Nanobody recognition of a Streptomyces STAS domain protein

The target is a STAS domain-containing protein from Streptomyces, and the binder is a nanobody (VHH).

Target sequence: MLEVVHRDDDLVVAALPEDVDLFAAESLRAEIERLLGQGCRRLVLDASRTAYLDSTGVSLMLSWRRRLEERQGALVLAGPNEHLRRMMWILGLEEILPAYATVLEAQARVGRGLSQRPAAEDTGDTQGLEGASEV

Starting nanobody: QVQLQESGGGLVQPGGSLRLSCAASGLTGIIFNMSWYRQAPGKERELVATTNVLYDRTQYADSVKGRFTISRDNAKNTVSLQMNSLKPEDTAVYYCNLKTISGDDVDDYWGQGTQVTVSS

Computed backbone of the complex, before any changes:
């Protein structure tokens, strides 16, 4: 079950369950639909309790990322353990589903580089930009 | 081009056994789950068994626990389902399913199905 921990405007912090898999899928999907209907655009998924991930779980998170990005928002992970970080690396998902060490850091980073269009590659978040450390 | 080749179906008496096999070729991306589903006439397709390649963990539908065993051979990209103590209610078309990840997509591949009929 996805547990909402914090809400502020269009930003939601929600805790992922221990198993993010096909058996959790119905509950997870129902809660995300509710959050999107309530105006969520920036979603931080606290993965600190997550011990297991399957293809259904990944498919859901990728779908949520796309839906949030269509709304000019973002999805990030917070607090994955070493094993989950390794799985995300093996799956090639580190760039697509970025993860941060803490919820606080993830909250500061979710929505960084938000724009009217997903063309940030041309204008970049390069270290050469003075404002790159802003939200 | 991904192709799934199922085999091992057939007619068997109640209490009998069958072993299904599914061989995959043409794969791109990373195999994440290998599964068996089944669909009886007039019913929706249901999960029978699944194995997570990365976590090396298996899961079964309650109706088949203790009777069916899923296994895989990574070298041959094959998944098998050993079905013991078969019952008439196990009669269905059995489908092999693979889920892979490539980029930001989870791709879903299905075999054509193999018929299992349990009849006295």
């Amino acid at each position: 079950m996805l547990e909402v921990v914090h809400r502020d405007d269009d930003l939601v912090v929600a805790a992922l369950p221990e198993d993010v898999d096909l058996f959790a899928a119905e509950s997870l999907r129902a809660e995300i639909e509710r959050l999107l209907g309530q105006g969520c655009r920036r979603l931080v998924l606290d993965a600190s309790r997550t011990a297991y991930l399957d293809s259904t779980g990944v498919s859901l998170m990728l779908s949520w990322r796309r839906r949030l990005e269509e709304r000019q928002g973002a999805l990030v992970l917070a607090g994955p353990n070493e094993h989950l970080r390794r799985m995300m690396w093996i799956l090639g998902l580190e760039e697509i589903l970025p993860a941060y060490a803490t919820v606080l850091e993830a909250q500061a980073r979710v929505g960084r580089g938000l724009s009217q269009r997903p063309a940030a590659e041309d204008t970049g978040d390069t270290q050469g930009l003075e404002g790159a450390s802003e939200v | 081009q991904v192709q799934l080749q199922e085999s091992g179906g057939g007619l068997v008496q109640p209490g009998g056994s069958l072993r299904l096999s599914c061989a995959a070729s043409g794969l791109t991306g990373i195999i994440f789950n290998m599964s068996w589903y089944r669909q009886a006439p007039g019913k929706e397709r249901e999960l029978v068994a699944t194995t997570n390649v990365l976590y090396d963990r298996t899961q079964y539908a309650d109706s088949v626990k203790g009777r069916f065993t899923i296994s895989r051979d990574n070298a041959k990209n094959t998944v098998s389902l050993q079905m013991n103590s078969l019952k008439p209610e196990d009669t269905a078309v059995y489908y092999c399913n693979l889920k892979t990840i490539s980029g930001d997509d989870v791709d879903d591949y299905w075999g054509q199905g193999t018929q299992v009929t349990v009849s006295s």

All structures here are computed predictions, and each mutation's effect is calculated at the modelled interface, not measured. Numbering is sequential along each chain and follows no antibody scheme.

The starting design meets the target with all three binding loops. In CDR1, I30 touches target L91, F32 lies among target L53, D54, S55, V58 and L91, and N33 hydrogen-bonds to target S55. In CDR2, N52 hydrogen-bonds to target Y52 and the backbone of target L53, while L54 rests on target I90 and L91. Binder Y55 sits between the target's Y52 loop and its helical residues H83 and M87, R57 forms a salt bridge with target D19, and Q59 touches target F23. In CDR3, K99, I101 and V106 lie along the target helix bearing S55, V58 and S59, and D104 pairs with target R65.

1. I30→Y is predicted to be strongly deleterious relative to the starting design. At this CDR1 position, tyrosine touches target L91 just as isoleucine does, so the larger ring finds no new partner. Nearby, binder F32 gains contact with target M87, while binder L54 loses target I90. The ring may unsettle its neighbours, but these small shifts do not explain so large a penalty.

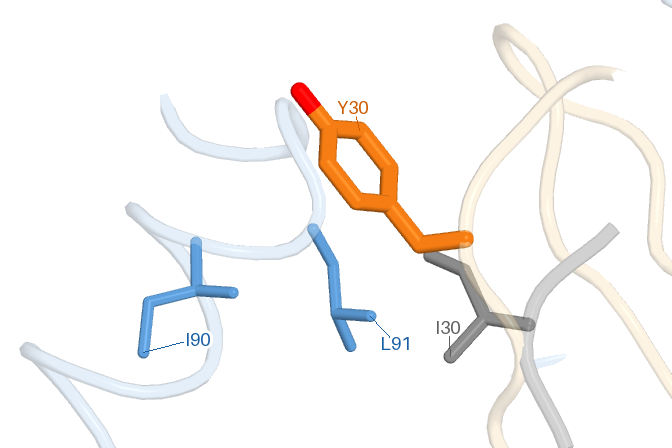
I30→Y beside target I90 and L91, with the old side chain in gray, the new one in orange and target residues in blue. Dashes in these pictures mark polar contacts in a single prediction; the discussion ignores those that don't recur across predictions.

2. The calculation heavily disfavors I30→M combined with N33→S, both in CDR1. The variant cannot be placed reliably on the target, so its contacts are unknown. Serine may be too short to reproduce the hydrogen bonds from N33 to the side chain and backbone of target S55, and flexible methionine may sit less firmly on target L91. Either mutation could be responsible.

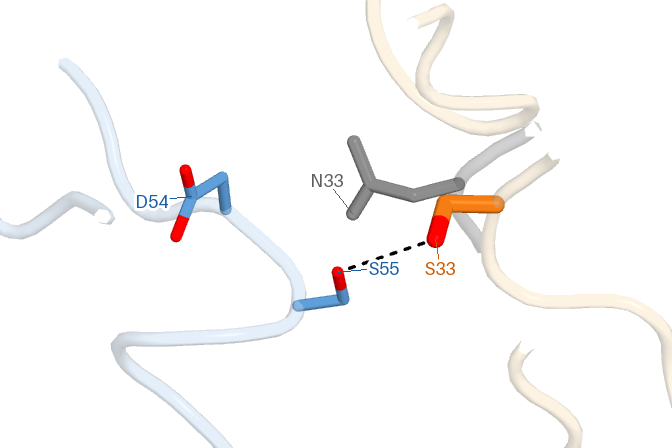
N33→S with target D54 and S55.

3. F32→K in CDR1 with D104→E in CDR3 is also strongly disfavored, and no dependable binding geometry emerges. Lysine would bring a charge to where phenylalanine meets the nonpolar target residues L53, V58 and L91. Glutamate retains the charge that pairs with target R65 but holds it farther out. The lysine is chemically the more drastic change, although this step cannot separate the two.

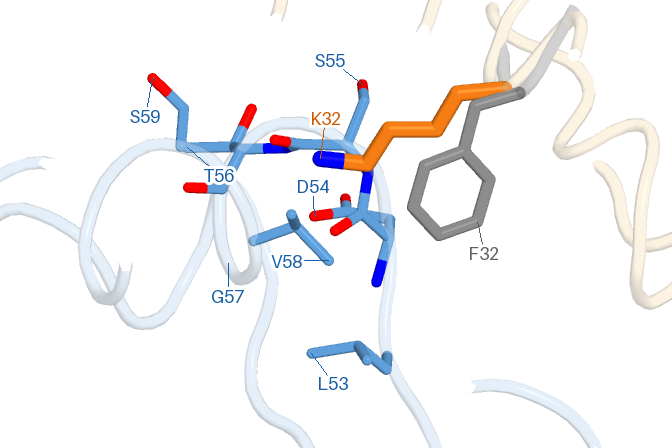
F32→K, laid onto the earlier design's pose, beside target residues L53 through S59.

4. N33→R is predicted to be highly deleterious. A compact, neutral amide hydrogen-bonded to target S55 gives way to a long, charged side chain, and the nanobody's placement becomes uncertain. Arginine is a capable hydrogen-bond donor, but it probably lacks room this close to the target backbone.

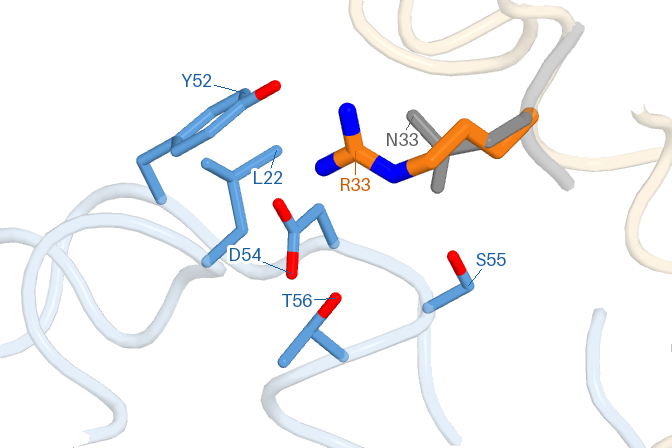
N33→R, superimposed on the earlier pose, near target L22, Y52, D54, S55 and T56.

5. Pairing F32→I in CDR1 with Y55→R in CDR2 is disfavored by a wide margin. The pair removes two aromatic rings that both touch target L53, and it introduces a positive charge where tyrosine lies against target Y52, H83 and M87. The resulting model is too uncertain to show new contacts, and this comparison alone cannot divide the blame.

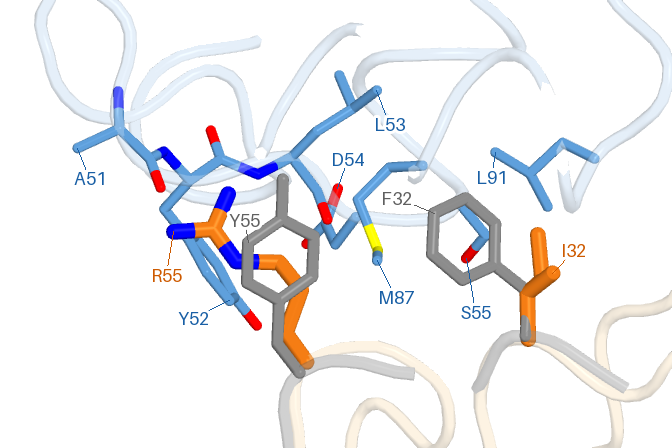
F32→I and Y55→R, laid onto the earlier pose, with target Y52, L53, S55, M87 and L91.

6. The calculation strongly disfavors R57→F in CDR2. Arginine both lies against target Y52 and forms a salt bridge with target D19. Phenylalanine could in principle stack on that tyrosine, but it has no charge to offer the aspartate. Losing the ion pair is a plausible reason why the variant finds no convincing orientation.

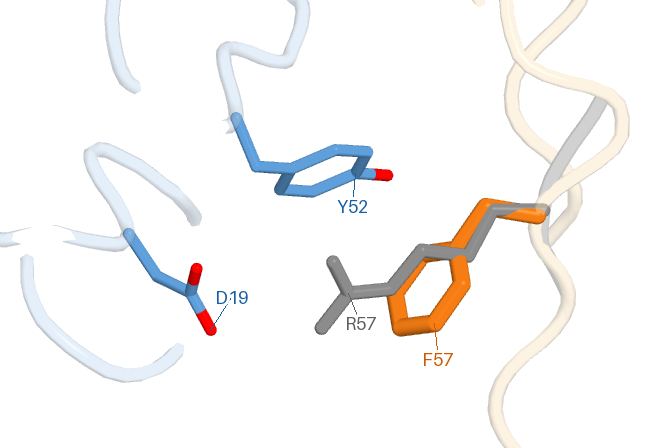
R57→F, overlaid on the earlier pose, next to target D19 and Y52.

7. Y55→H is predicted to be severely deleterious. Histidine still touches target Y52, H83 and M87, and even adds a hydrogen bond to H83, but it no longer reaches target L53. Elsewhere, binder F32 picks up target M87 and binder V106 loses target V58. The smaller, more polar ring probably fills the space between loop and helix less well, a loss that the added hydrogen bond does not appear to repay.

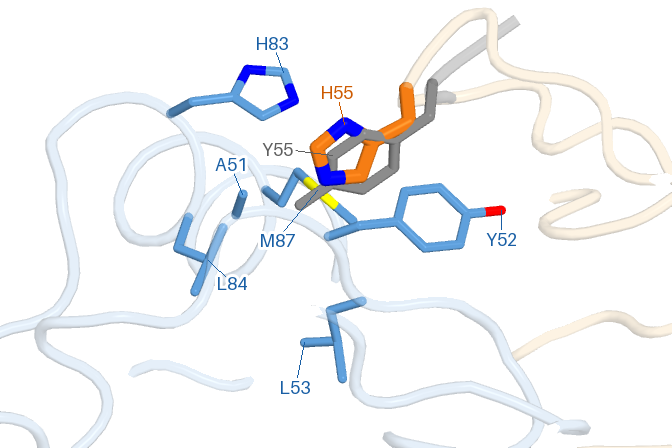
Y55→H among target A51, Y52, L53, H83, L84 and M87.

8. N33→F is heavily disfavored. A phenyl ring cannot form the hydrogen bonds that the asparagine side chain offers target S55, and it needs considerably more space. No reliable arrangement of the complex is found. Taken with the arginine result, this suggests that the position calls for a compact polar group.

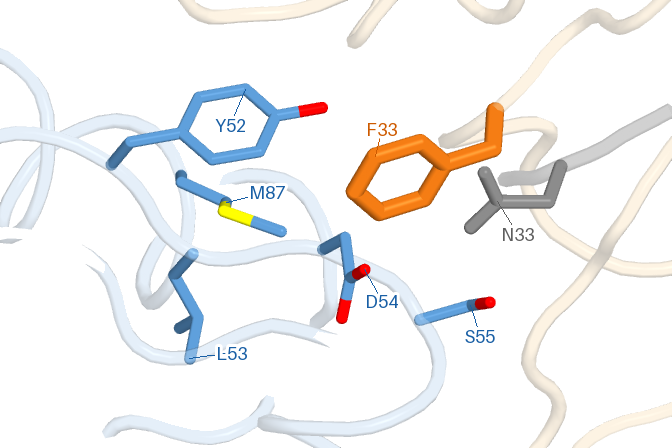
N33→F with target Y52, L53, D54, S55 and M87.

9. For F32→W, the predicted effect is strongly deleterious. Tryptophan preserves aromatic character, yet the model no longer settles on a clear binding mode. Phenylalanine already occupies the space between target L53, S55, V58 and L91, so the larger indole may not fit.

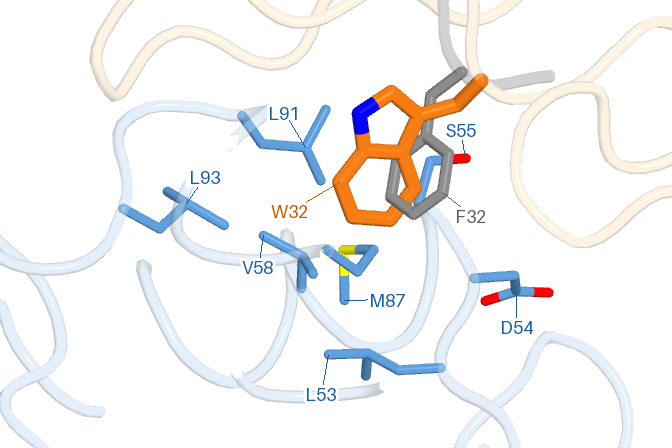
F32→W amid target L53, D54, S55, V58, M87, L91 and L93.

10. N33→T together with Y55→E is sharply disfavored by the calculation. Threonine only grazes target S55, without the former hydrogen bonds, and glutamate keeps no consistent contact with the target. Binder N52 also loses its hold on target Y52 and L53. Binder D56 gains a hydrogen bond to target H83 and binder F32 reaches target M87, but these apparently cannot offset losses in both CDR1 and CDR2.

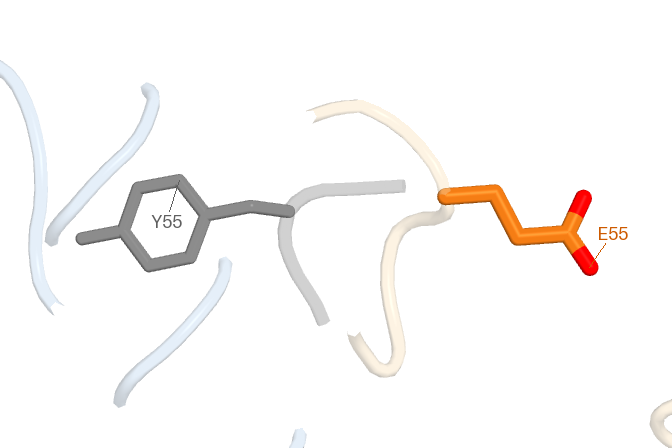
Y55→E, with the old binder laid onto the new pose and no target residue close enough to be drawn.

11. F32→L in CDR1 with L54→V in CDR2 is predicted to be highly deleterious. Leucine at 32 keeps target D54, S55 and L91 and adds M87, but gives up L53 and V58. The shorter valine at 54 touches target M87 in place of I90 and L91. Both positions stay hydrophobic, which suggests that shape and reach matter at one or both.

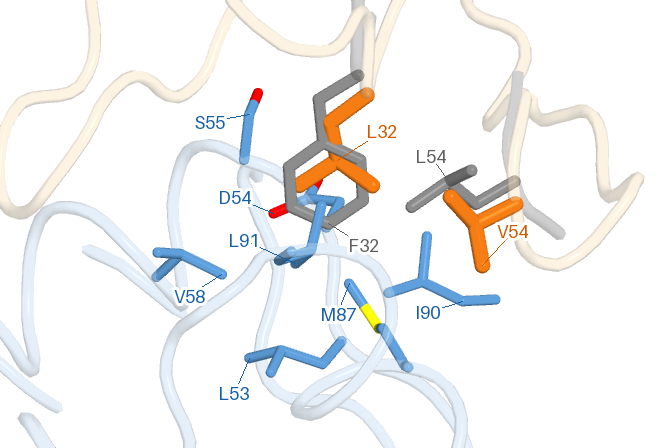
F32→L and L54→V with target L53, D54, S55, V58, M87, I90 and L91.

12. On its own, Y55→R is strongly disfavored, and it leaves the complex poorly defined. A flexible, charged chain seems a poor substitute for the ring that lies against target Y52, L53, H83 and M87. This mutation could therefore account for the result of step 5 without any contribution from position 32.

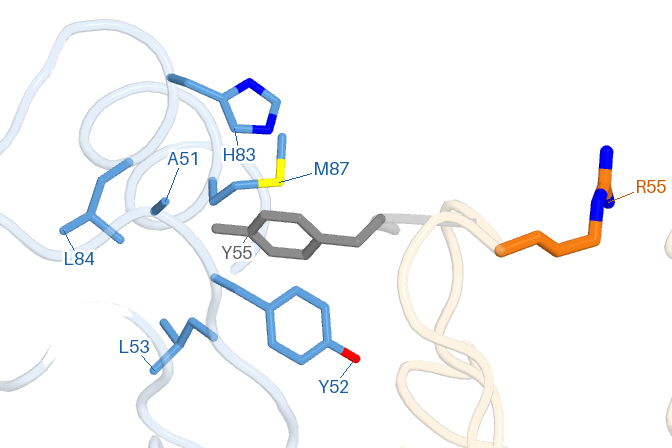
Y55→R, superimposed on the earlier pose, among target Y52, L53, H83, L84 and M87.

13. F32→I alone is predicted to be beneficial, and this variant replaces the starting design as the best design so far. Isoleucine retains target D54, S55, V58 and L91 but loses L53, and binder L54 no longer touches target I90. The contacts thus do not explain the gain, though a compact side chain branched near the backbone may fit with less strain. Step 5 evidently concealed a favorable mutation behind a damaging partner.

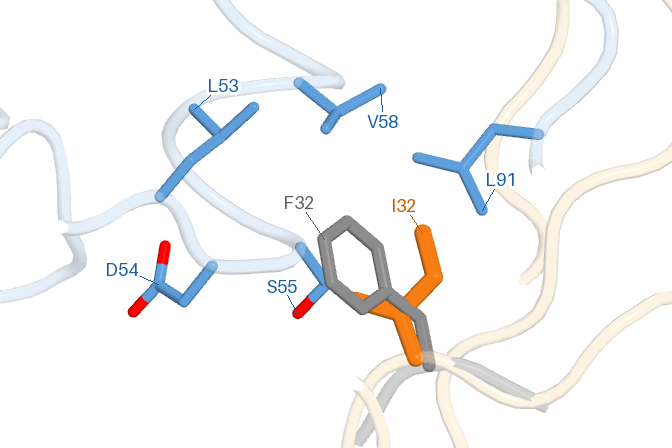
F32→I with target L53, D54, S55, V58 and L91.

14. I32→L is heavily disfavored against the new best design so far, so isoleucine stays. Leucine holds on to target S55 and L91 but loses D54 and V58. Because the two side chains are isomers of similar hydrophobicity, the difference probably lies in where they branch. The result also suggests that leucine contributes to the penalty in step 11.

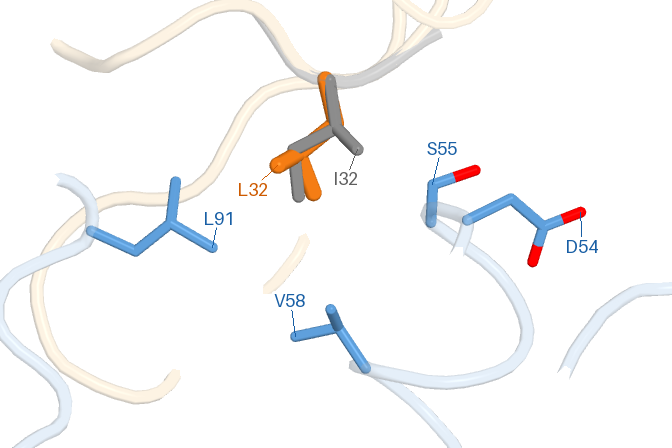
I32→L beside target D54, S55, V58 and L91.

15. The calculation favors L54→F in CDR2 with I101→M in CDR3, and both join I32 in the best design so far. Just before this step, binder L54 touches target M87 and L91. Phenylalanine keeps these, adds target I90, and hydrogen-bonds through its backbone to target H83. Methionine at 101 keeps the contacts that isoleucine now has with target L91 and L93, and extends to target L62. Elsewhere, binder I30 gains target I90 and binder Y55 hydrogen-bonds to the backbone of target L53, while binder I32 loses target V58. Fuller coverage of the hydrophobic surface is a likely explanation, but neither mutation can be credited separately.

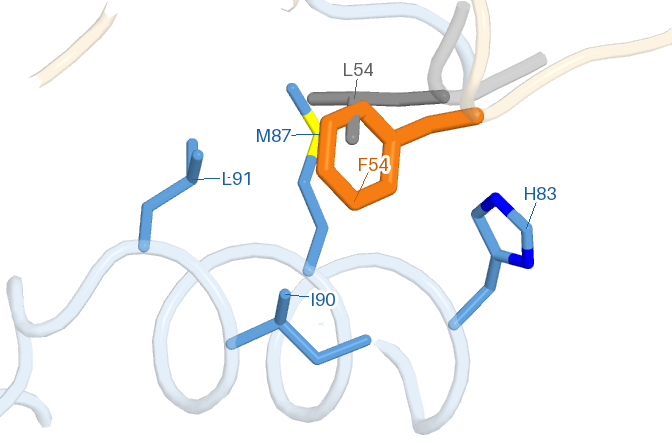
L54→F against target H83, M87, I90 and L91.

16. R57→D is predicted to be strongly deleterious and is not carried forward. The variant has no trustworthy position on the target. Aspartate would replace the salt bridge to target D19 with a like charge, and is probably too short to lie along target Y52. As with phenylalanine in step 6, the loss of a long, positive side chain is the likely cost.

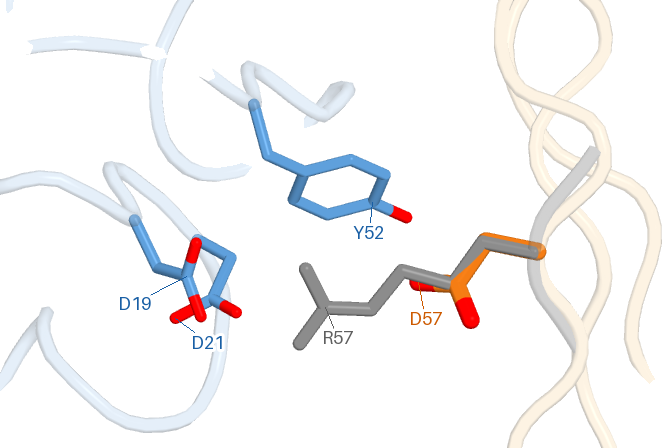
R57→D, laid onto the earlier pose, near target D19, D21 and Y52.

The best design overall comes from step 15 and carries F32→I, L54→F and I101→M. The calculation strongly favors it over the starting design and predicts its interface with confidence.

Final nanobody: QVQLQESGGGLVQPGGSLRLSCAASGLTGIIINMSWYRQAPGKERELVATTNVFYDRTQYADSVKGRFTISRDNAKNTVSLQMNSLKPEDTAVYYCNLKTMSGDDVDDYWGQGTQVTVSS

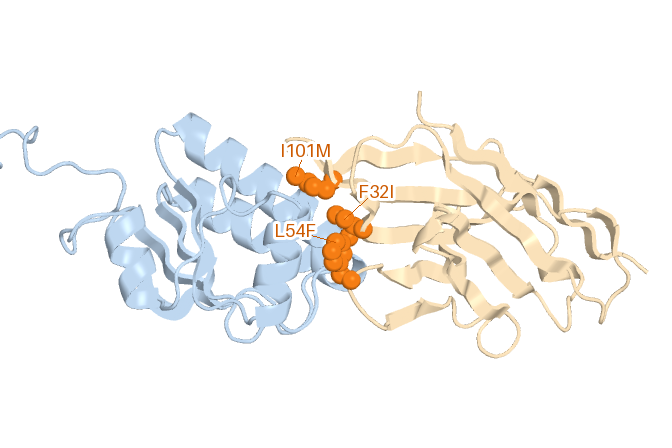
The whole final complex, with the target in pale blue, the binder in pale orange and the side chains that differ from the start as orange spheres.

Against this target, the predictions favor a binder that combines specific polar contacts with closely fitted hydrophobic packing. On the polar side, binder N33 hydrogen-bonds to target S55 and binder R57 pairs with target D19, while binder Y55 spans the target's Y52 loop and the helix bearing H83 and M87. Every variant that replaces one of these three residues is strongly disfavored. Binder N52 also hydrogen-bonds to that loop, although no step tests it directly.

The hydrophobic surface around target L62, M87, I90, L91 and L93 appears to offer room for refinement. The predictions favor isoleucine at binder positions 30 and 32 and, as a pair, phenylalanine at 54 with methionine at 101. They argue against tyrosine at 30, tryptophan or even the closely related leucine at 32, bulky side chains at 33, histidine or a charged residue at 55, and loss of the positive charge at 57.